# Editing a minibinder against a PIN family toxin

The target is a PIN family protein from Myxococcota, the toxin component of a toxin-antitoxin system. The sequence used here may be just one domain of it.

Target sequence: MLVVLDTSVLVAAWRSRLGASFELIRLLRAGRFEIAVSVPLVVEYESALLRNMSPGQRPSHVTAFVDYLCRVAHKQDVFFLWRPVLNDPNDDMVVELAMASRASAIITHNLRDFVPAAGLGVRVLAPAQFLLHLQGR

The binder is a helical miniprotein of 79 residues.

Starting binder sequence: MSLEELRRRYREIKGEFERLRPYLSPEDAEFVREVLEEIERLFREGGSRDTRNDISDYIDYLRLKAEKIKKKVAEEERR

Computed backbone of the complex, before any changes:
């Protein structure tokens, strides 16, 4: 199953091992689902993780994690000039990637920011909702 | 999600794990305790978007754990 992870999921997973976002990263490493990325999304991932490091984390840990994501992800070129449909251009690029890669869903902590994406036929799930879907096997 | 709704969900899941206590492994009990303490700390920090997202994420994960434990208990009681 192919999905797009919104940056909020990665940031939450980096802040704490105590939640659904961290468990999703564990399952990604175990090959339980697949992700798509684009160049703009990878740039945002690295920028957001660097801004949101916890005490004891180092920039090299962020770089290594982003390199890992790039290695395992389906790398999707996005050439579509999408008219803004959301309040944040970073969210628009997530929707564009999901449509271009034909991902099954966008996974995000910020469901309200992606409400307009439902009108475009893009499914939006919180991390725990996606975990429940994965466990239904 | 509002802090009021998150507090309601927190009270529900906390009560559920109190009822599940006899069925928890020591490892699960320690993890649950750790998560519940972190949620209480986050409620004291206020209502930033990141804080509310973390609380919601932790509560949702605890719910998944509780459902898994309840399912296992029900299967064992069928002998």
């Amino acid at each position: 199953m192919l999905v797009v992870l919104d940056t909020s999921v990665l940031v939450a997973a980096w802040r704490s091992r105590l939640g659904a976002s961290f468990e999703l990263i564990r399952l990604l490493r175990a090959g339980r689902f697949e992700i798509a990325v684009s160049v703009p999304l990878v740039v945002e991932y690295e920028s957001a993780l660097l801004r949101n490091m916890s005490p004891g984390q180092r920039p090299s840990h962020v770089t290594a994690f982003v390199d890992y994501l790039c290695r395992v992800a389906h790398k999707q070129d996005v050439f579509f000039l999408w008219r803004p449909v959301l309040n944040d251009p970073n969210d628009d690029m997530v929707v564009e990637l999901a449509m271009a890669s034909r991902a099954s869903a966008i996974i995000t902590h910020n469901l309200r920011d992606f409400v307009p994406a439902a009108g475009l036929g893009v499914r939006v799930l919180a991390p725990a909702q996606f975990l429940l879907h994965l466990q239904g096997r | 999600m509002s802090l009021e709704e998150l507090r309601r969900r927190y009270r529900e899941i906390k009560g559920e794990f109190e009822r599940l206590r006899p069925y928890l492994s020591p490892e699960d009990a320690e993890f649950v305790r750790e998560v519940l303490e972190e949620i209480e700390r986050l409620f004291r920090e206020g209502g930033s978007r990141d804080t509310r997202n973390d609380i919601s994420d932790y509560i949702d994960y605890l719910r998944l754990k509780a459902e898994k434990i309840k399912k296992k208990v029900a299967e064992e009681e069928r002998r």

The site on the target includes a stretch from Arg15 to Glu23, with a loop at Ser16 to Gly19. It also takes in His109, Asn110 and Asp113, and a helical patch of Ala128, Leu131 and Leu132. At the start, the binder's second helix meets the target's Arg17 and Leu18, and its third helix covers the rest.

Every structure and every effect on binding here comes from prediction, so treat them as plausible estimates that no experiment has checked. Each mutant is made from the best design so far, called the baseline, and compared with it. Edits always refer to binder residues.

## Val35Ala

What happens when Val35, in the second helix, is shortened to alanine? The modelled interface improves greatly, and this mutant becomes the baseline. Valine rests against the target's Leu18, whereas alanine only grazes it. Less contact is no obvious advantage, so the contacts alone do not explain the gain.

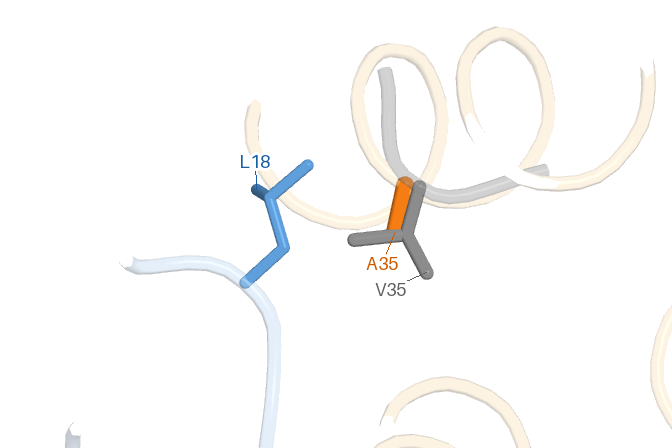
Val35Ala beside the target's Leu18, with the old side chain in gray, the new one in orange and the target in blue. The close-ups each come from a single predicted structure, whose polar contacts are dashed; only those that persist from model to model count as bonds in the text.

## Asp54Leu/Glu67Met

How does the third helix take two acidic residues turning nonpolar? The mutant is predicted to bind better, and both edits are carried forward. Asp54 forms a salt bridge with the target's Arg15, while leucine lies against that arginine and Ala12. Glu67 has no lasting contact, and methionine just reaches the target's Leu132.

Elsewhere, binder Asp57 gains contact with the target's Ser21 and a hydrogen bond to His109, while binder Tyr61 loses a hydrogen bond to Glu23. Covering nonpolar surface, which includes the stem of an arginine, may repay the lost salt bridge, but neither edit can be credited alone.

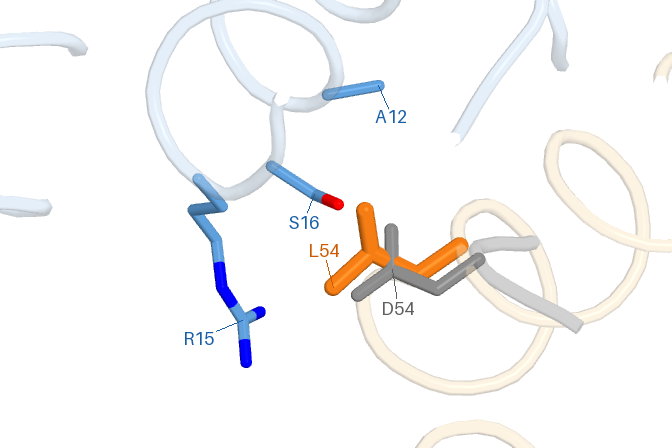
Asp54Leu with the target's Ala12, Arg15 and Ser16.

## Ala35Phe/Lys68Tyr

What do aromatic rings at positions 35 and 68 bring? The pair is computed to be strongly unfavorable, and the baseline stands. Phe35 reaches the target's Leu18, but binder Phe31 loses its own contact with that leucine. Tyr68 finds no steady partner, where lysine brushes the target's Gln135. One ring may be displacing another around Leu18, though the tyrosine could share the blame.

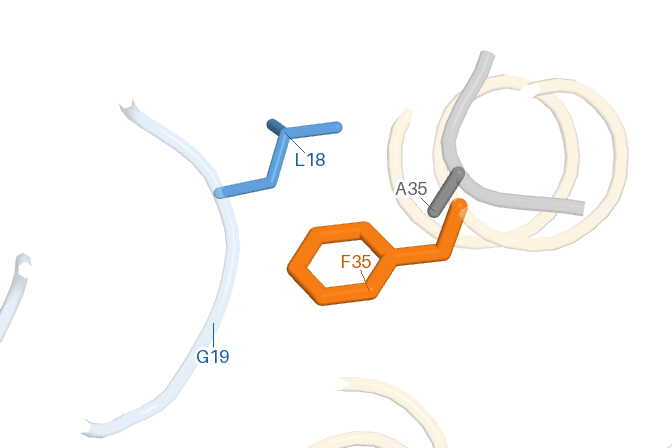
Ala35Phe near the target's Leu18 and Gly19.

## Asn53Glu/Tyr61Phe

What if Asn53 becomes acidic and Tyr61 gives up its hydroxyl? The modelled interface deteriorates sharply, so neither edit is kept. Glu53 still lies against the target's His109 but lacks asparagine's hydrogen bond to Asn110, and binder Arg49 no longer packs against Asn110 either. Phe61 keeps the ring's contacts with the target's Gly19, Ala20, Glu23 and Leu131. The visible losses point toward position 53, but the missing hydroxyl may matter too.

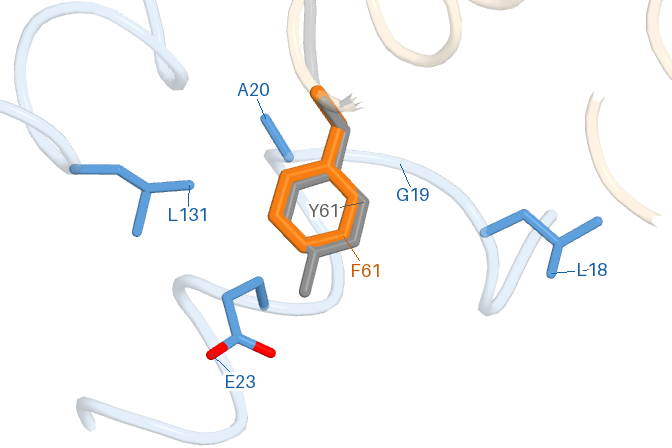
Tyr61Phe among the target's Leu18, Gly19, Ala20, Glu23 and Leu131.

## Lys71Glu

Does reversing the charge at position 71 matter? Predicted binding is essentially unchanged, and the baseline keeps lysine. Neither side chain makes steady contact with the target from this far along the third helix, which probably explains the indifference.

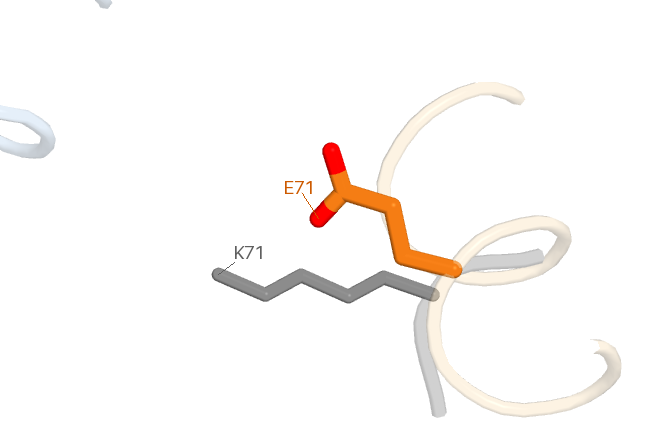
Lys71Glu, with no target residue near enough to draw.

## Tyr58Gln

How does glutamine fare in place of Tyr58? The edit is expected to help, and it joins the baseline. Tyrosine hydrogen-bonds to the target's Ser16 and presses against Ser16, Leu18 and Gly19. Glutamine retains the hydrogen bond and the Leu18 contact, and binder Leu54 now reaches Ser16 as well. A slimmer polar side chain may let this part of the helix settle more comfortably against the loop.

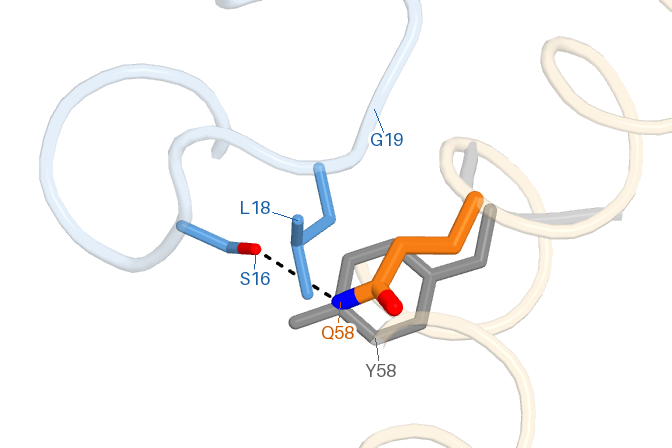
Tyr58Gln facing the target's Ser16, Leu18 and Gly19.

## Arg49Lys

What changes when lysine replaces Arg49? The modelled interface is about as good as before, and arginine stays. Lysine preserves the hydrogen bond to the target's Asn110 and the salt bridge to Asp113, giving up only the packing against Asn110. A long, positively charged side chain of either kind seems to serve.

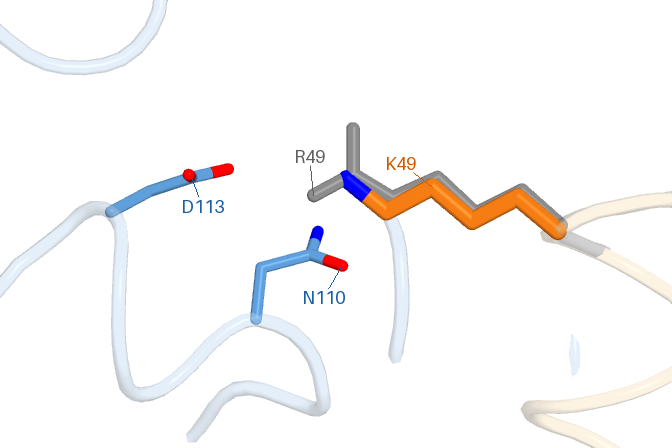
Arg49Lys with the target's Asn110 and Asp113.

## Tyr61Val

What follows from putting valine at position 61? The mutant is predicted to bind much worse and is set aside. In the current baseline, Tyr61 spans the target's Gly19, Ala20, Glu23 and Leu131, and again hydrogen-bonds to Glu23. Valine reaches only Gly19 and Ala20. It appears too short to bridge the site, and it has no polar tip to offer the glutamate.

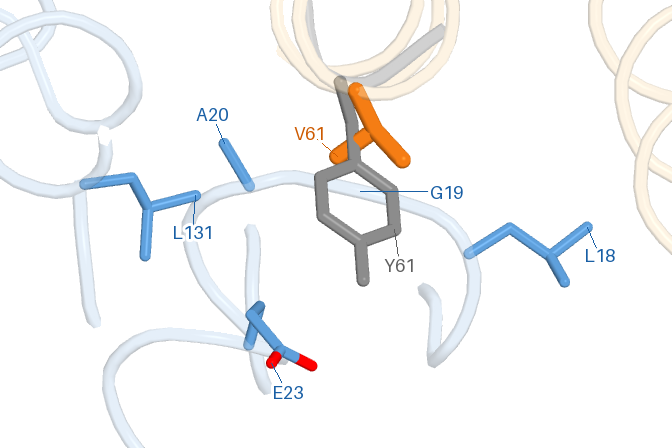
Tyr61Val with the target's Leu18, Gly19, Ala20, Glu23 and Leu131.

## Asp60Ser

What is the effect of trimming Asp60 to serine? The edit is computed to be neutral and is not adopted. Aspartate leans on the target's Ala128, which serine scarcely touches, and binder Glu38 picks up a hydrogen bond to the target's Ser16. Either the Ala128 contact is worth little or the small changes cancel.

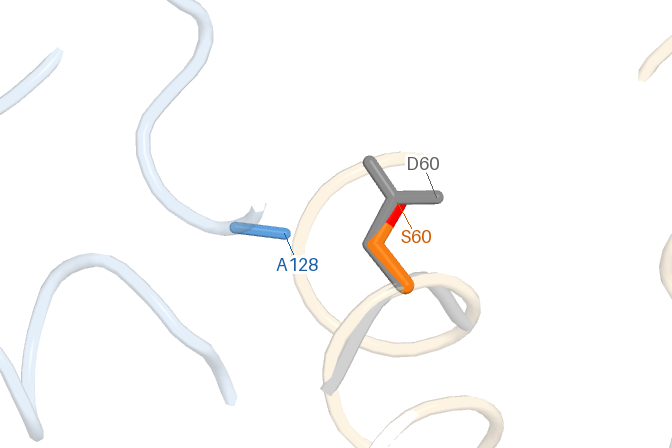
Asp60Ser next to the target's Ala128.

## Asp57Leu/Tyr61Leu

How do leucines do at both 57 and 61? Predicted binding is far worse, and the baseline is retained. Asp57 nestles against the target's Gly19, Ala20, Ser21 and His109, hydrogen-bonding to the backbone of Ala20 and Ser21 and to the side chains of Ser21 and His109. Leucine's side chain can make no such bonds, nor replace the one from Tyr61 to the target's Glu23. The mutant cannot be placed reliably on the target, so its contacts are unknown, and either edit could be responsible.

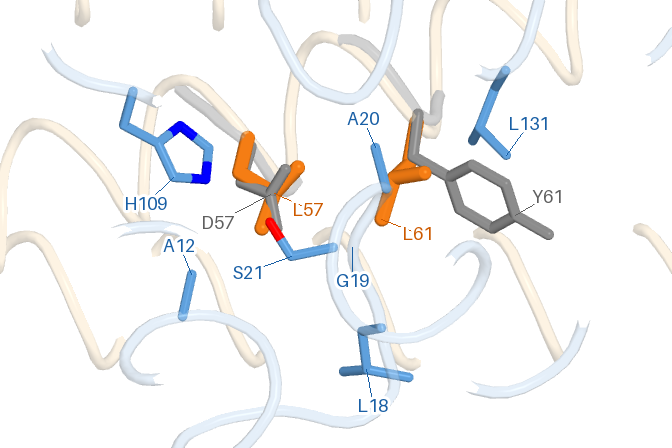
Asp57Leu/Tyr61Leu laid onto the baseline's pose, with the target's Ala12, Leu18, Gly19, Ala20, Ser21, His109 and Leu131.

## Lys68Ser

Does serine at position 68 make a difference? It is expected neither to help nor to hurt, and lysine remains. Lysine only skims the target's Gln135, and serine makes no lasting contact. So faint a touch at the rim apparently contributes little.

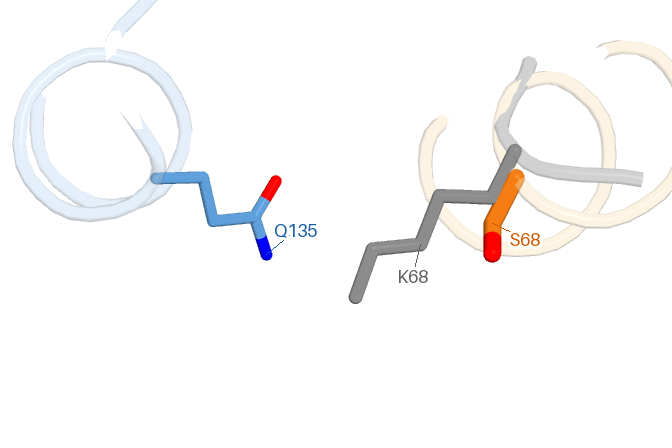
Lys68Ser near the target's Gln135.

## Ala35Ile

What does isoleucine do at position 35? The modelled interface holds about level, so alanine stays. Isoleucine restores packing against the target's Leu18, while binder Asp57 loses its backbone-to-backbone hydrogen bond with the target's Ala20.

This cautions against reading Val35Ala as a rule that smaller is better. Isoleucine is larger than valine yet matches alanine, although in a baseline that has since changed.

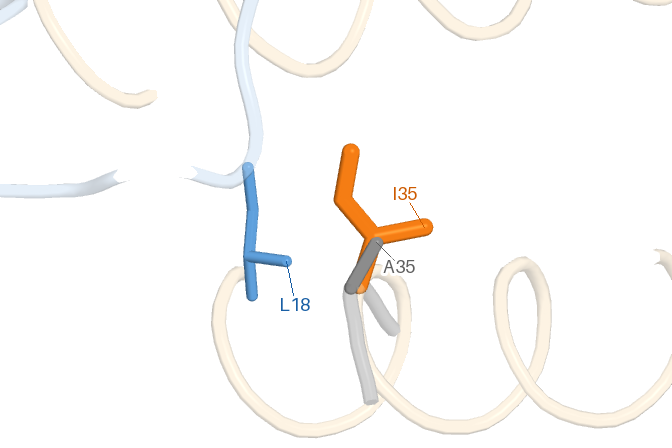
Ala35Ile beside the target's Leu18.

## Gln58Asn

What comes of shortening Gln58 by one carbon? The mutant is predicted to bind about equally well, and glutamine is kept. Asparagine still hydrogen-bonds to the target's Ser16, and it trades the Leu18 contact for a hydrogen bond to the backbone of Gly19. Both amides seem to suit this loop.

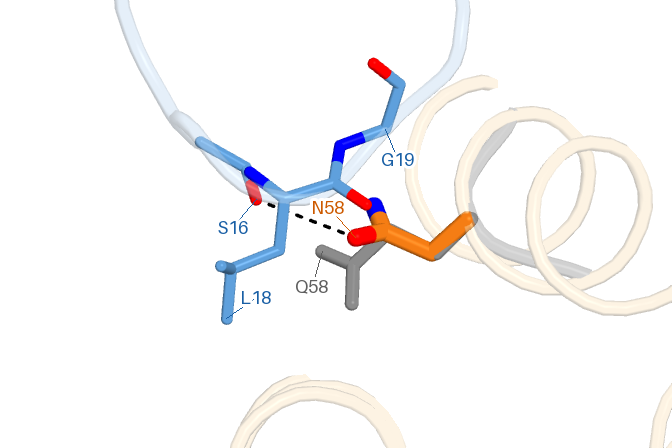
Gln58Asn with the target's Ser16, Leu18 and Gly19.

## Asp57Gln/Met67Leu

What happens with glutamine at 57 and leucine at 67? The combination is computed to be highly unfavorable and is dropped. In the baseline, Asp57 holds its hydrogen-bond network and Met67 now rests on the target's Leu132. No dependable binding arrangement emerges for the mutant. Swapping one nonpolar residue for another looks the milder change, but this pair alone cannot separate the effects.

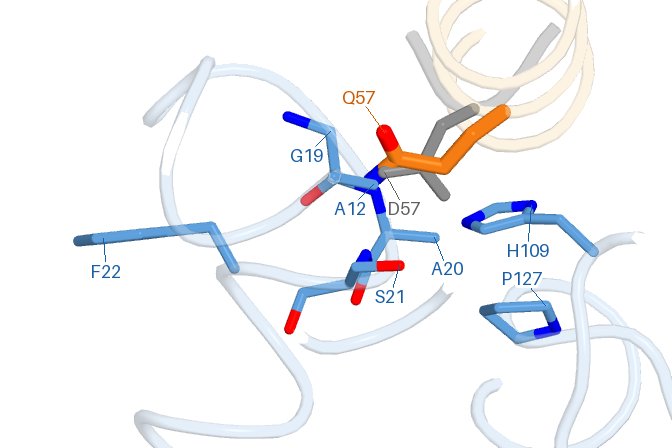
Asp57Gln with the target's Ala12, Gly19, Ala20, Ser21, Phe22, His109 and Pro127.

## Asp57Gln

How does the glutamine behave on its own? It is expected to hurt severely, and the baseline keeps aspartate. The position of the binder on the target is again uncertain, so this edit is enough to account for the previous result without Met67Leu.

The target's Ala20 and Ser21 lie at the start of a helix, where exposed backbone NH groups typically welcome a negative charge. Glutamine is polar, but it is longer and uncharged, and probably cannot reproduce the fit of the carboxylate.

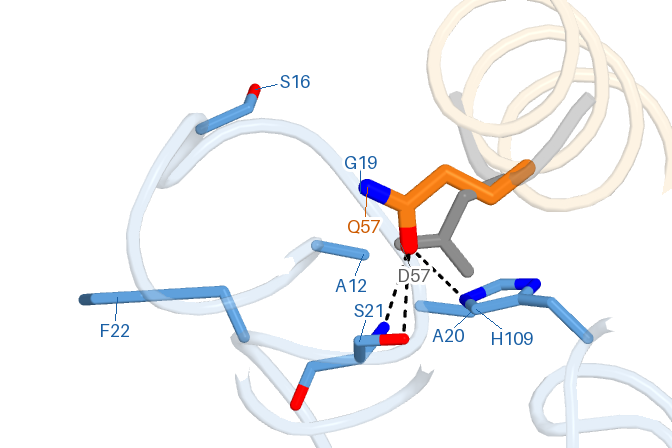
Asp57Gln with the target's Ala12, Ser16, Gly19, Ala20, Ser21, Phe22 and His109.

## Met1Arg

Does arginine at the binder's N-terminus have any effect? The modelled interface is much the same, and the edit is not carried forward. Neither methionine nor arginine makes steady contact with the target, so the added charge presumably has nothing to pair with there.

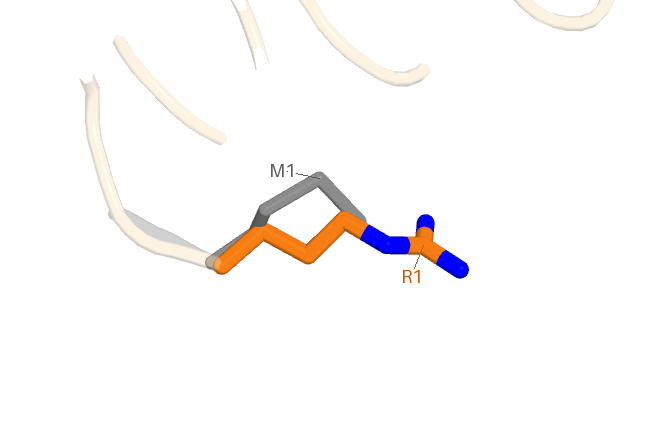
Met1Arg, with no target residue within drawing range.

## Asp50Ser

What does serine offer in place of Asp50? Predicted binding barely shifts, leaving the baseline as it is. Aspartate lightly touches the target's Val11, Arg15 and Asn52. Serine hydrogen-bonds to Arg15, and binder Glu38 gains a hydrogen bond to the target's Ser16. Such bonds may add little when they only replace bonds to water.

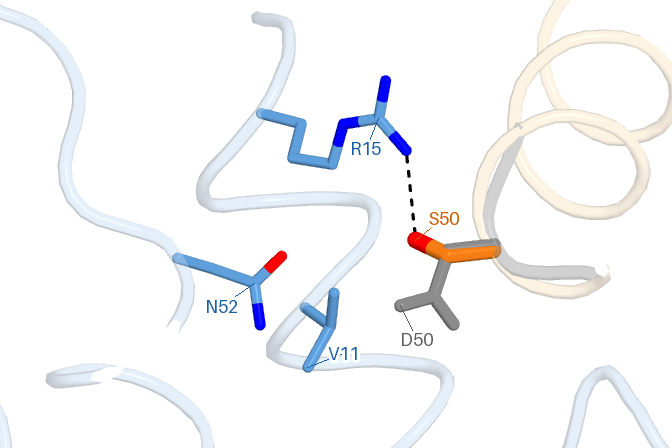
Asp50Ser near the target's Val11, Arg15 and Asn52.

## Asp50Asn/Asp57Phe

What if Asp50 becomes asparagine and Asp57 phenylalanine? The mutant is predicted to bind far worse and is not kept. Its placement is too uncertain to give new contacts. Asp50 makes only glancing contacts and tolerates serine, whereas a bulky ring at 57 cannot supply the carboxylate's hydrogen bonds. Phenylalanine is therefore the likelier cause, though it is not tested alone.

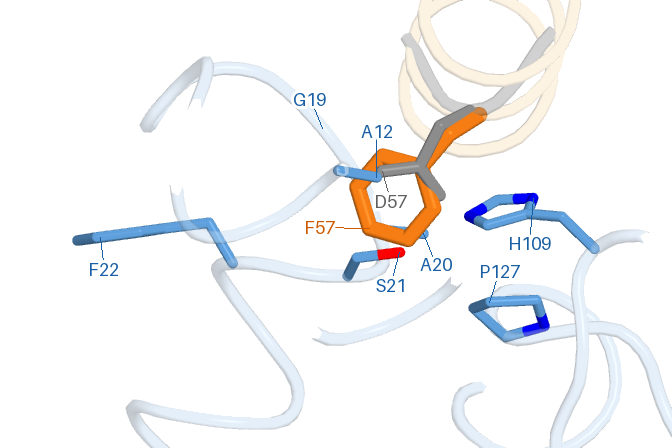
Asp57Phe laid onto the baseline's pose, with the target's Ala12, Gly19, Ala20, Ser21, Phe22, His109 and Pro127.

## The resulting design

The best design overall carries Val35Ala/Asp54Leu/Tyr58Gln/Glu67Met. It is predicted to bind far better than the starting binder, and its interface is modelled with confidence.

Final binder sequence: MSLEELRRRYREIKGEFERLRPYLSPEDAEFVREALEEIERLFREGGSRDTRNLISDQIDYLRLKAMKIKKKVAEEERR

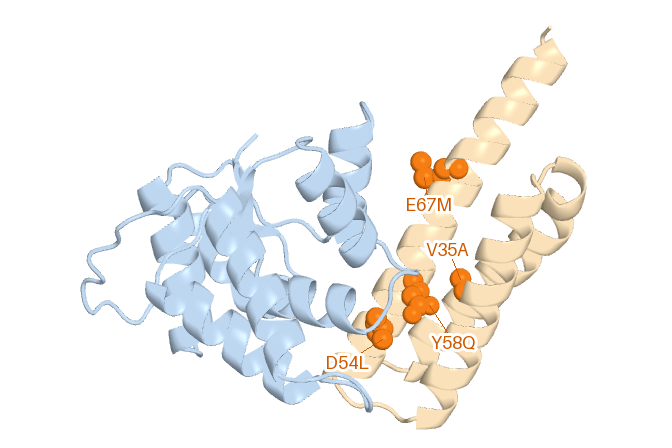
The final complex, with the target in pale blue, the binder in pale orange and side chains that differ from the start as orange spheres.

## What this target wants from a binder

The predictions most clearly favor aspartate at binder position 57, bonding to the target's Ala20, Ser21 and His109. Every mutant that replaces it fares much worse. They also favor tyrosine at 61, which reaches across to the target's Glu23 and Leu131. Valine there is costly, and phenylalanine and leucine appear only in unfavorable pairs.

Around this core, the predictions favor an amide at 58 for the target's Ser16, and accept arginine or lysine at 49 for Asn110 and Asp113. Asn53, which also bonds to Asn110, is prudent to keep. Leu54 and Met67 are favored as a pair: Leu54 lies on the target's Ala12, Arg15 and Ser16, while Met67 joins Leu64 on the nonpolar patch around Leu132.

In the second helix, Phe31, Glu34 and Glu38 surround the target's Leu18, and Glu34 and Glu45 pair with its Arg17 and Arg15 respectively, though none of these binder residues is edited. Position 35 does well with alanine or isoleucine, while phenylalanine is suspect.

The single edits at 1, 50, 60, 68 and 71 make little computed difference. Above all, the predictions favor avoiding a longer, uncharged or nonpolar side chain at 57 and a short one at 61.